The target is phosphohistidine phosphatase SixA from Bacillota.

Target sequence: MGKIVIFVRHTEAQLREGQTEDALRMLTEKGIQDAKKIARSIKPIVAEASLSILSSPLIRAEETAKIIAKKLDAEVILKDWIASGSLDQLQEAIIACKKDILIVVGHEPTLSQWIDSCCHVRVPMRKGTACALRFDADISEGAALSWYLDKNAVPWNE

Starting minibinder sequence: SKKIKFIKIRDASGKELGSIFINEDATEKEKKFAISLLEKHLEKGKLSEESKKQIKEAIKKLKKS

Predicted starting complex, target first:
């Protein structure tokens, strides 16, 4: 079986105010609730699979990732290259991953650019969305887009 | 780059609530999950007639694939 990579765009964050650094913008209460919705949505799909969660170190992404990780009983590993947008580093991480599923929490426009590069499909990643790509054993052959979910597309009360 | 057609979930006023896509080549587990989600939307009601039609068509296609 090939490898599944699930890209997640962080949920709603506080507006930038005054001298607050962009990297320190935290999730709003709505953002926290939306991250819980994403976690509940993903859990049935990833059940019985081994997984790793990588996140941008920006606080809004890390907070989203930790909420997902708590629901999935997983750990979060921070990677600077998710914030800087290195496709080469993404590909290296996919190749090195020993788990069935790799979850990557990041930002636009990087996520859409990575998805386009990997499967040649334009997917607008709104805040609080998840998009899964399926890679063959040879990662260099690219991927196929498997699914895309908005946090509100499905009534996730389970 | 190819554009894909999303299933757009709209309420009766036409407001877009969200979107979903599922590839016909997705695993049976993923397709079953997507069908369950779409059926729950139909059960809850409050959708535009266009969204209801689009969702029913999508379920039919997924069950055939």
């Amino acid at each position: 079986m090939g490898k599944i990579v699930i890209f997640v765009r962080h949920t709603e964050a506080q507006l930038r105010e005054g001298q607050t650094e962009d990297a320190l913008r935290m999730l709003t209460e709505k953002g926290i609730q939306d991250a819980k919705k994403i976690a509940r949505s993903i859990k049935p799909i990833v059940a019985e699979a081994s997984l790793s969660i990588l996140s941008s170190p920006l606080i809004r992404a890390e907070e989203t990732a930790k909420i997902i990780a708590k629901k999935l009983d997983a750990e979060v590993i921070l990677k600077d290259w998710i914030a800087s947008g290195s496709l080469d580093q993404l590909q290296e991480a996919i190749i090195a991953c020993k788990k069935d599923i790799l979850i990557v929490v990041g930002h636009e426009p990087t996520l859409s650019q990575w998805i386009d590069s990997c499967c040649h499909v334009r997917v607008p990643m709104r805040k609080g969305t998840a998009c899964a790509l399926r890679f063959d054993a040879d990662i260099s052959e690219g991927a196929a887009l498997s699914w895309y979910l908005d946090k509100n597309a499905v009534p996730w009360n389970e | 780059s190819k554009k894909i057609k999303f299933i757009k979930i709209r309420d009766a006023s036409g407001k877009e609530l969200g979107s979903i896509f599922i590839n016909e080549d997705a695993t049976e587990k993923e397709k079953k999950f997507a069908i369950s989600l779409l059926e729950k939307h139909l059960e809850k009601g409050k959708l535009s007639e266009e969204s209801k039609k689009q969702i029913k068509e999508a379920i039919k296609k997924l069950k055939k694939s």

All structures and binding effects here come from computation, not measurement.

## Candidate 1: F6I

F6I is predicted to bind more strongly than the starting design. In this binder loop, isoleucine rests against the target's Pro124 and Tyr148, as phenylalanine does, while binder Ile20 loses contact with target Leu149. The smaller, branched side chain may fit more easily, but the contacts do not explain the gain. F6I is carried forward.

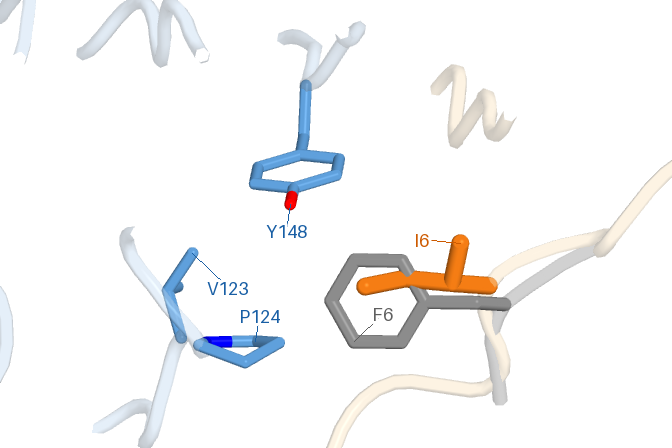
F6I beside target Val123, Pro124 and Tyr148, with the old side chain gray, the new one orange and target residues blue. These views use one predicted model apiece and draw its polar contacts as dashes; the text counts only contacts that most of the models share.

## Candidate 2: G18A + T27S

In the G18A + T27S variant, predicted recognition of the target improves over the best design so far. On the binder's second strand, Gly18 only grazes target Asp150, Asn152 and Ala153, whereas Ala18 settles against Asn152. Binder loop residue Ser27 brushes target Arg134, where threonine has no steady contact. Binder Ile20 also gains target Ala153, while binder Glu30 loses its hydrogen bond to target Ser146. Alanine may fill a small gap and steady the strand, though this candidate cannot separate the two mutations. Both are kept.

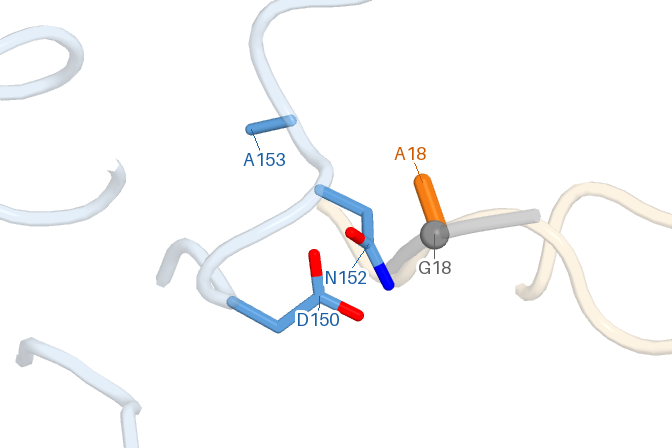
G18A beside target Asp150, Asn152 and Ala153.

## Candidate 3: S19T

Predicted affinity for the S19T variant goes down. Both residues hold the binder's second strand to target Asp150 through backbone hydrogen bonds. Threonine picks up target Tyr148 but gives up serine's hydrogen bond to target Arg126 and its close fit against Asp150, suggesting that branching suits this polar spot poorly. Ser19 stays.

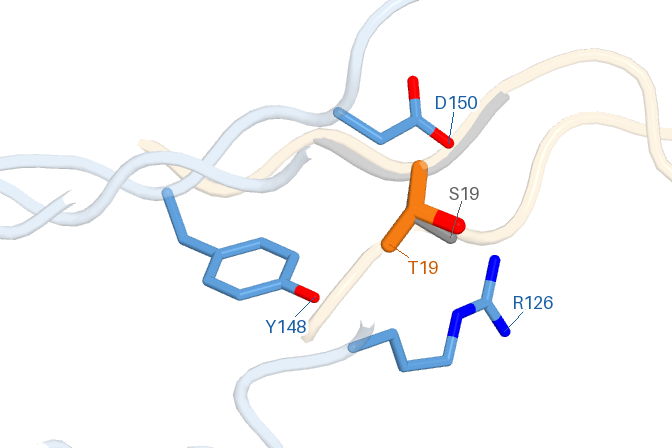
S19T with target Arg126, Tyr148 and Asp150.

## Candidate 4: S27Y

The S27Y candidate is modelled as about as tight a binder as the best design so far. Serine merely skims target Arg134, while tyrosine lies against both Arg134 and Ile4 of the target. Binder Lys29 loses a hydrogen bond to the backbone of target Ile45, which may offset the added contact. Ser27 is retained.

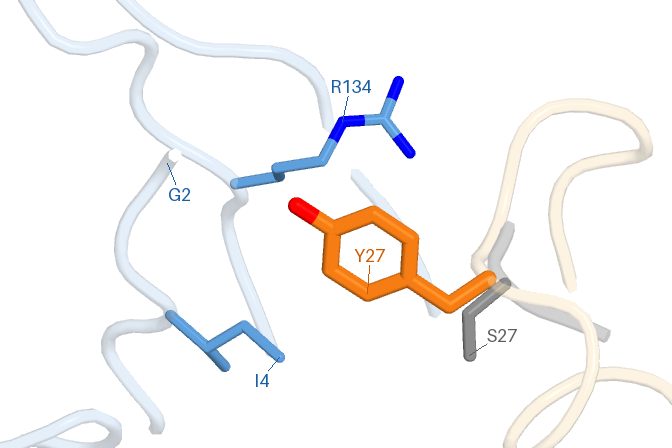
S27Y near target Gly2, Ile4 and Arg134.

## Candidate 5: L37I

Grafting L37I onto the best design so far leaves its predicted grip essentially unchanged. From the binder's first helix, either side chain covers target Ala153 and Val154, so this nonpolar patch seems to accept both shapes. Leu37 stays.

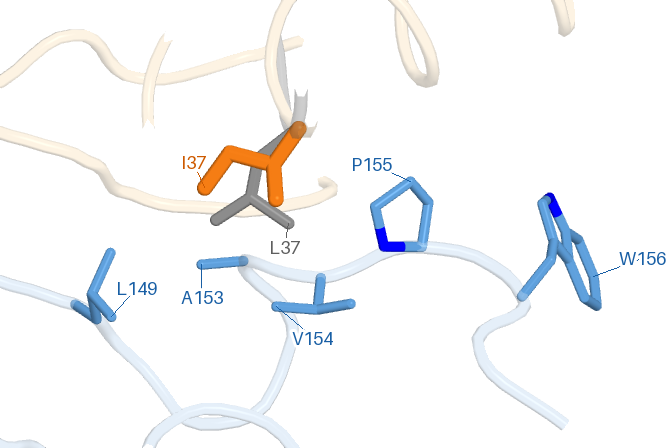
L37I among target Leu149, Ala153, Val154, Pro155 and Trp156.

## Candidate 6: K3L + A18G

K3L + A18G is computed to bind more weakly than the best design so far. Binder loop position 3 loses its faint touch on target Arg122. Removing the methyl group at binder position 18 leaves only glancing contact with target Asn152, and binder Ile20 comes away from target Ala153. These strand losses look the likelier cause, but the pair does not isolate it. Neither mutation is kept.

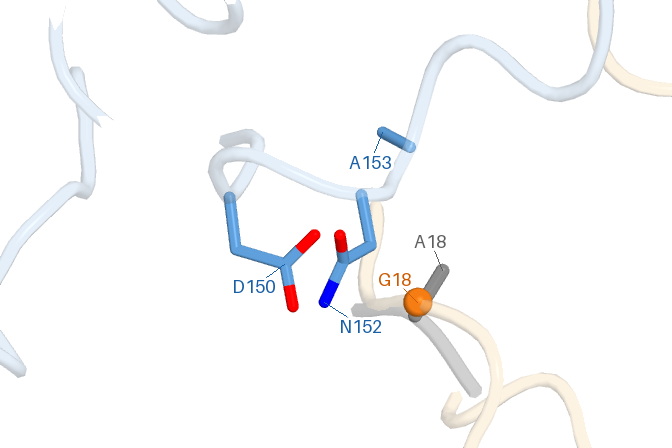
A18G beside target Asp150, Asn152 and Ala153.

## Candidate 7: K2E

In the K2E variant, modelled recognition roughly equals that of the best design so far. This binder loop residue forms backbone-to-backbone hydrogen bonds with target His120 and Arg122 in both cases, which probably explains why reversing its charge matters so little. Lys2 remains.

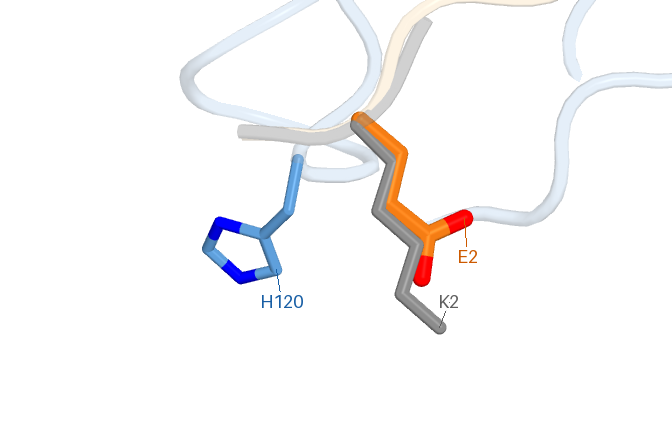
K2E next to target His120.

## Candidate 8: A18Q

Predicted affinity for the A18Q variant falls sharply. Glutamine replaces alanine's snug contact on target Asn152 with marginal contacts there and at Asp150 and Ala153. Binder Ser19 also loses its hydrogen bond to target Arg126, and binder Ile20 and Leu37 part from target Ala153 and Val154, respectively. The long side chain probably keeps the strand from seating. Ala18 stays.

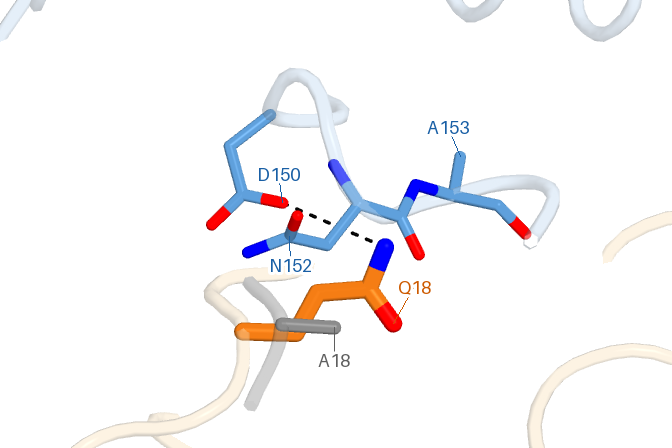
A18Q with target Asp150, Asn152 and Ala153.

## Candidate 9: K40A

With K40A, the resulting binder is expected to be about as tight as the best design so far. Alanine in the binder's first helix still meets target Pro155, suggesting that lysine's length and charge add little here. The mutation is not adopted.

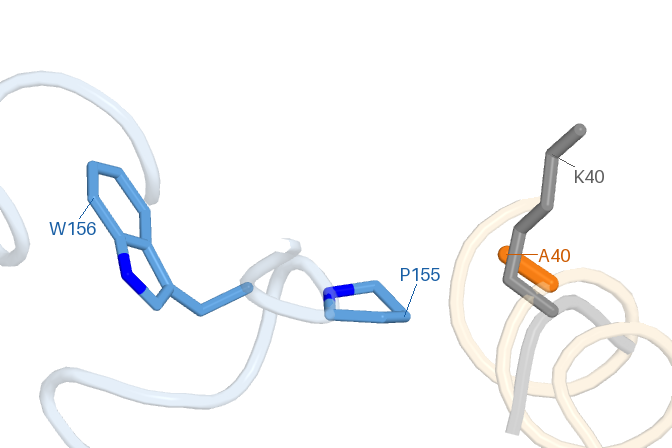
K40A beside target Pro155 and Trp156.

## Candidate 10: S19D + L37Q

Adding S19D + L37Q to the best design so far loosens its predicted grip. Binder Asp19 turns the hydrogen bond with target Arg126 into a salt bridge, but brings a negative charge close to target Asp150. Binder Gln37 keeps target Val154 and trades Ala153 for Pro155. Charge repulsion, a polar amide on a nonpolar patch, or both could be responsible. Both mutations are dropped.

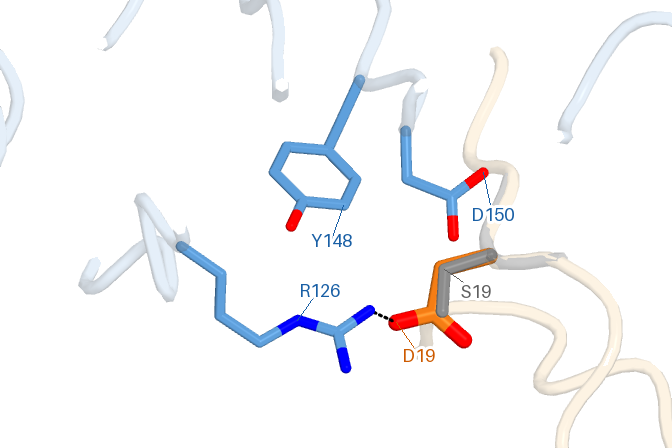
S19D with target Arg126, Tyr148 and Asp150.

## Candidate 11: I6F + A18G

Against the best design so far, I6F + A18G gives weaker predicted binding. Binder Phe6 meets target Pro124 and Tyr148 just as isoleucine does, while binder Gly18 loses the firm contact with target Asn152. Binder Glu30 regains its hydrogen bond to target Ser146, but binder Lys8 approaches the like-charged target Arg126. The result fits the earlier gains at these positions, without showing each reversal's share. Ile6 and Ala18 remain.

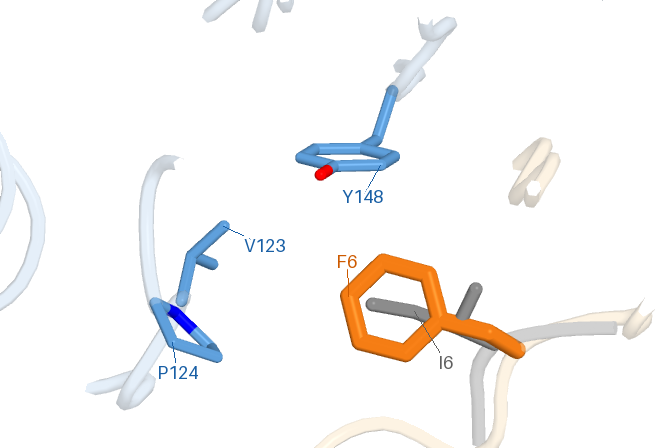
I6F beside target Val123, Pro124 and Tyr148.

## Candidate 12: F33Y

In the F33Y variant, computed recognition is better than in the best design so far. The ring, on the binder's first helix, still lies against target Ser41, Pro44 and Ile45, and its new hydroxyl hydrogen-bonds to the Ser41 backbone. Adding a polar anchor while keeping the ring's packing plausibly accounts for the gain, even though binder Ile6 loses target Pro124. F33Y is carried forward.

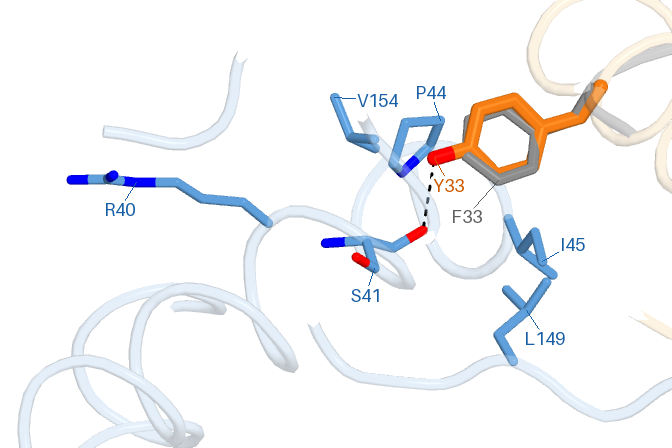
F33Y among target Arg40, Ser41, Pro44, Ile45, Leu149 and Val154.

## Candidate 13: K3L

Predicted affinity for the K3L variant stays about the same. Leucine rests on target Arg122 and Pro124, where lysine hardly reaches Arg122. Binder Ile4 gains a backbone hydrogen bond with target Arg122 but loses contact with Val121. Although the background now includes binder Tyr33, this points to A18G as the liability in candidate 6. Lys3 stays.

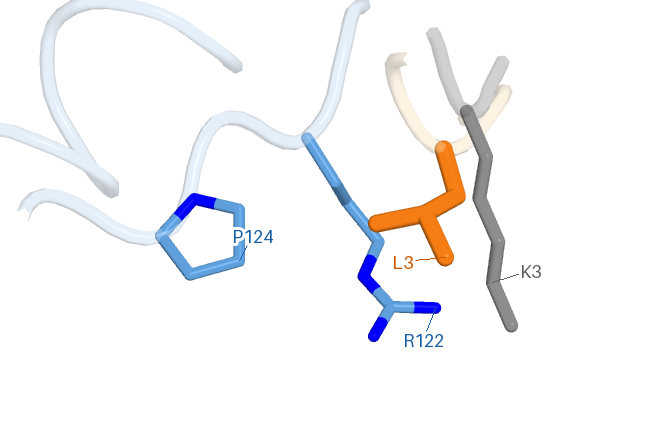
K3L near target Arg122 and Pro124.

## Candidate 14: N23S

N23S yields a binder predicted to hold about as tightly as the best design so far. In this binder loop, serine lacks asparagine's hydrogen bond to the backbone of target Leu145 but preserves the packing and backbone pairing with target Ser146. Binder Ile6 also regains target Pro124. The amide appears dispensable, though Asn23 is retained.

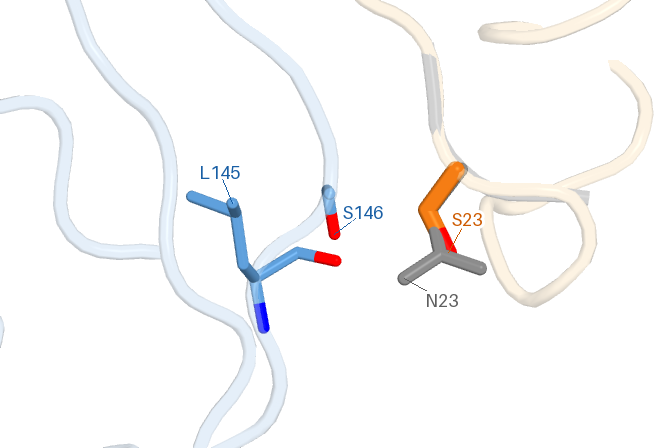
N23S beside target Leu145 and Ser146.

## Candidate 15: I7L + E49P

Grafting I7L + E49P onto the best design so far leaves its modelled grip much the same. Neither position, in the binder's first strand and second helix respectively, contacts the target steadily before or after. Proline can disrupt a helix, but no binding penalty shows for this pair. Neither mutation is taken up.

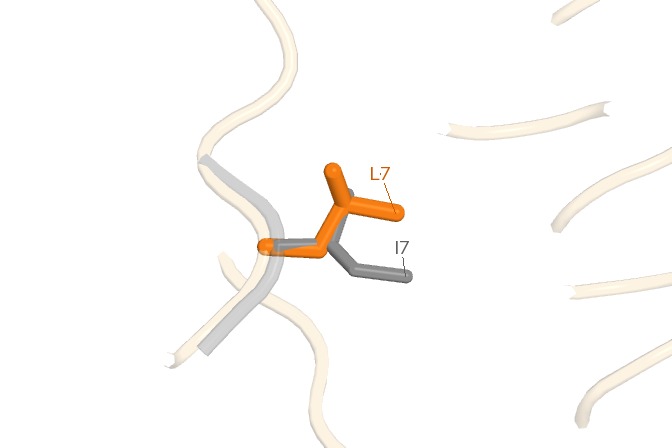
I7L, with no target residue close enough to be drawn.

## Candidate 16: D25E

D25E is roughly equivalent to the best design so far in predicted binding. Neither acidic side chain makes lasting target contact from this binder loop. Elsewhere, binder Lys44 gains a hydrogen bond to target Asn157, while binder Ile22 loses contact with target Trp147. Asp25 stays.

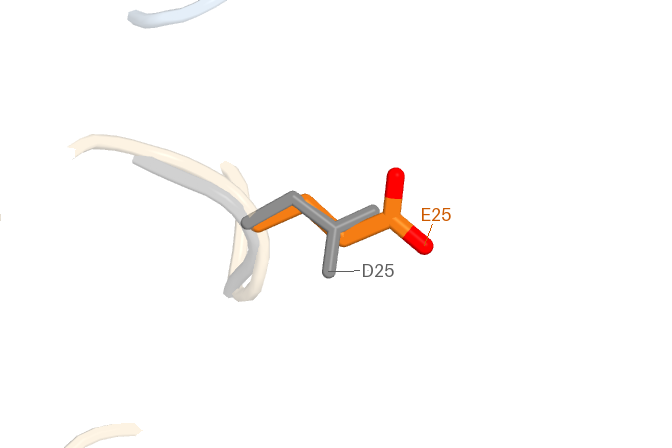
D25E, with no target residue near enough to show.

## What the target favors

The best design overall is candidate 12, carrying F6I + G18A + T27S + F33Y. It is predicted to bind far better than the starting design, and its interface is modelled with confidence.

Final sequence: SKKIKIIKIRDASGKELASIFINEDASEKEKKYAISLLEKHLEKGKLSEESKKQIKEAIKKLKKS

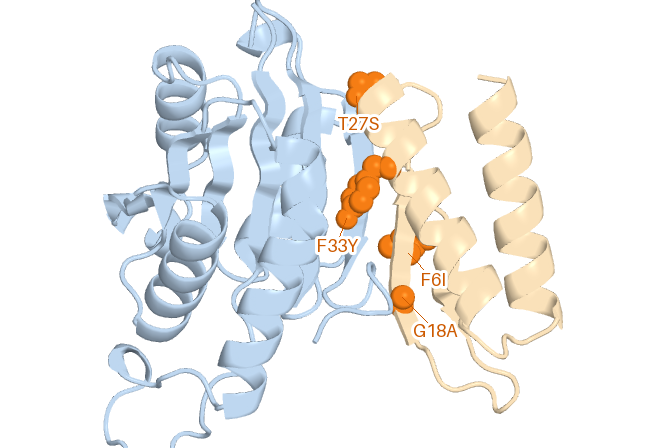
The whole final complex, with the target pale blue, the binder pale orange and side chains that differ from the start as orange spheres.

The predictions favor a binder whose backbone pairs with the target's strand: binder Ser19, Phe21 and Asn23 bond to target Asp150, Tyr148 and Ser146, respectively. Hydrophobic side chains at binder positions 20 to 22 cover target Leu145, Trp147, Leu149 and Ala153, and binder Glu30 forms a salt bridge with target Arg134, though no candidate varies these four positions.

Among the binder side chains tried, the predictions prefer a small alanine at 18, a small, polar serine at 19, aliphatic isoleucine at 6, and tyrosine at 33 for both packing and hydrogen bonding. Position 37 accepts leucine or isoleucine. They argue against glycine and especially glutamine at 18, threonine at 19, and Asp19 combined with Gln37. The mutations tried alone at binder positions 2, 3, 23, 25, 27 and 40, and together at 7 and 49, make little predicted difference, even where they add contact.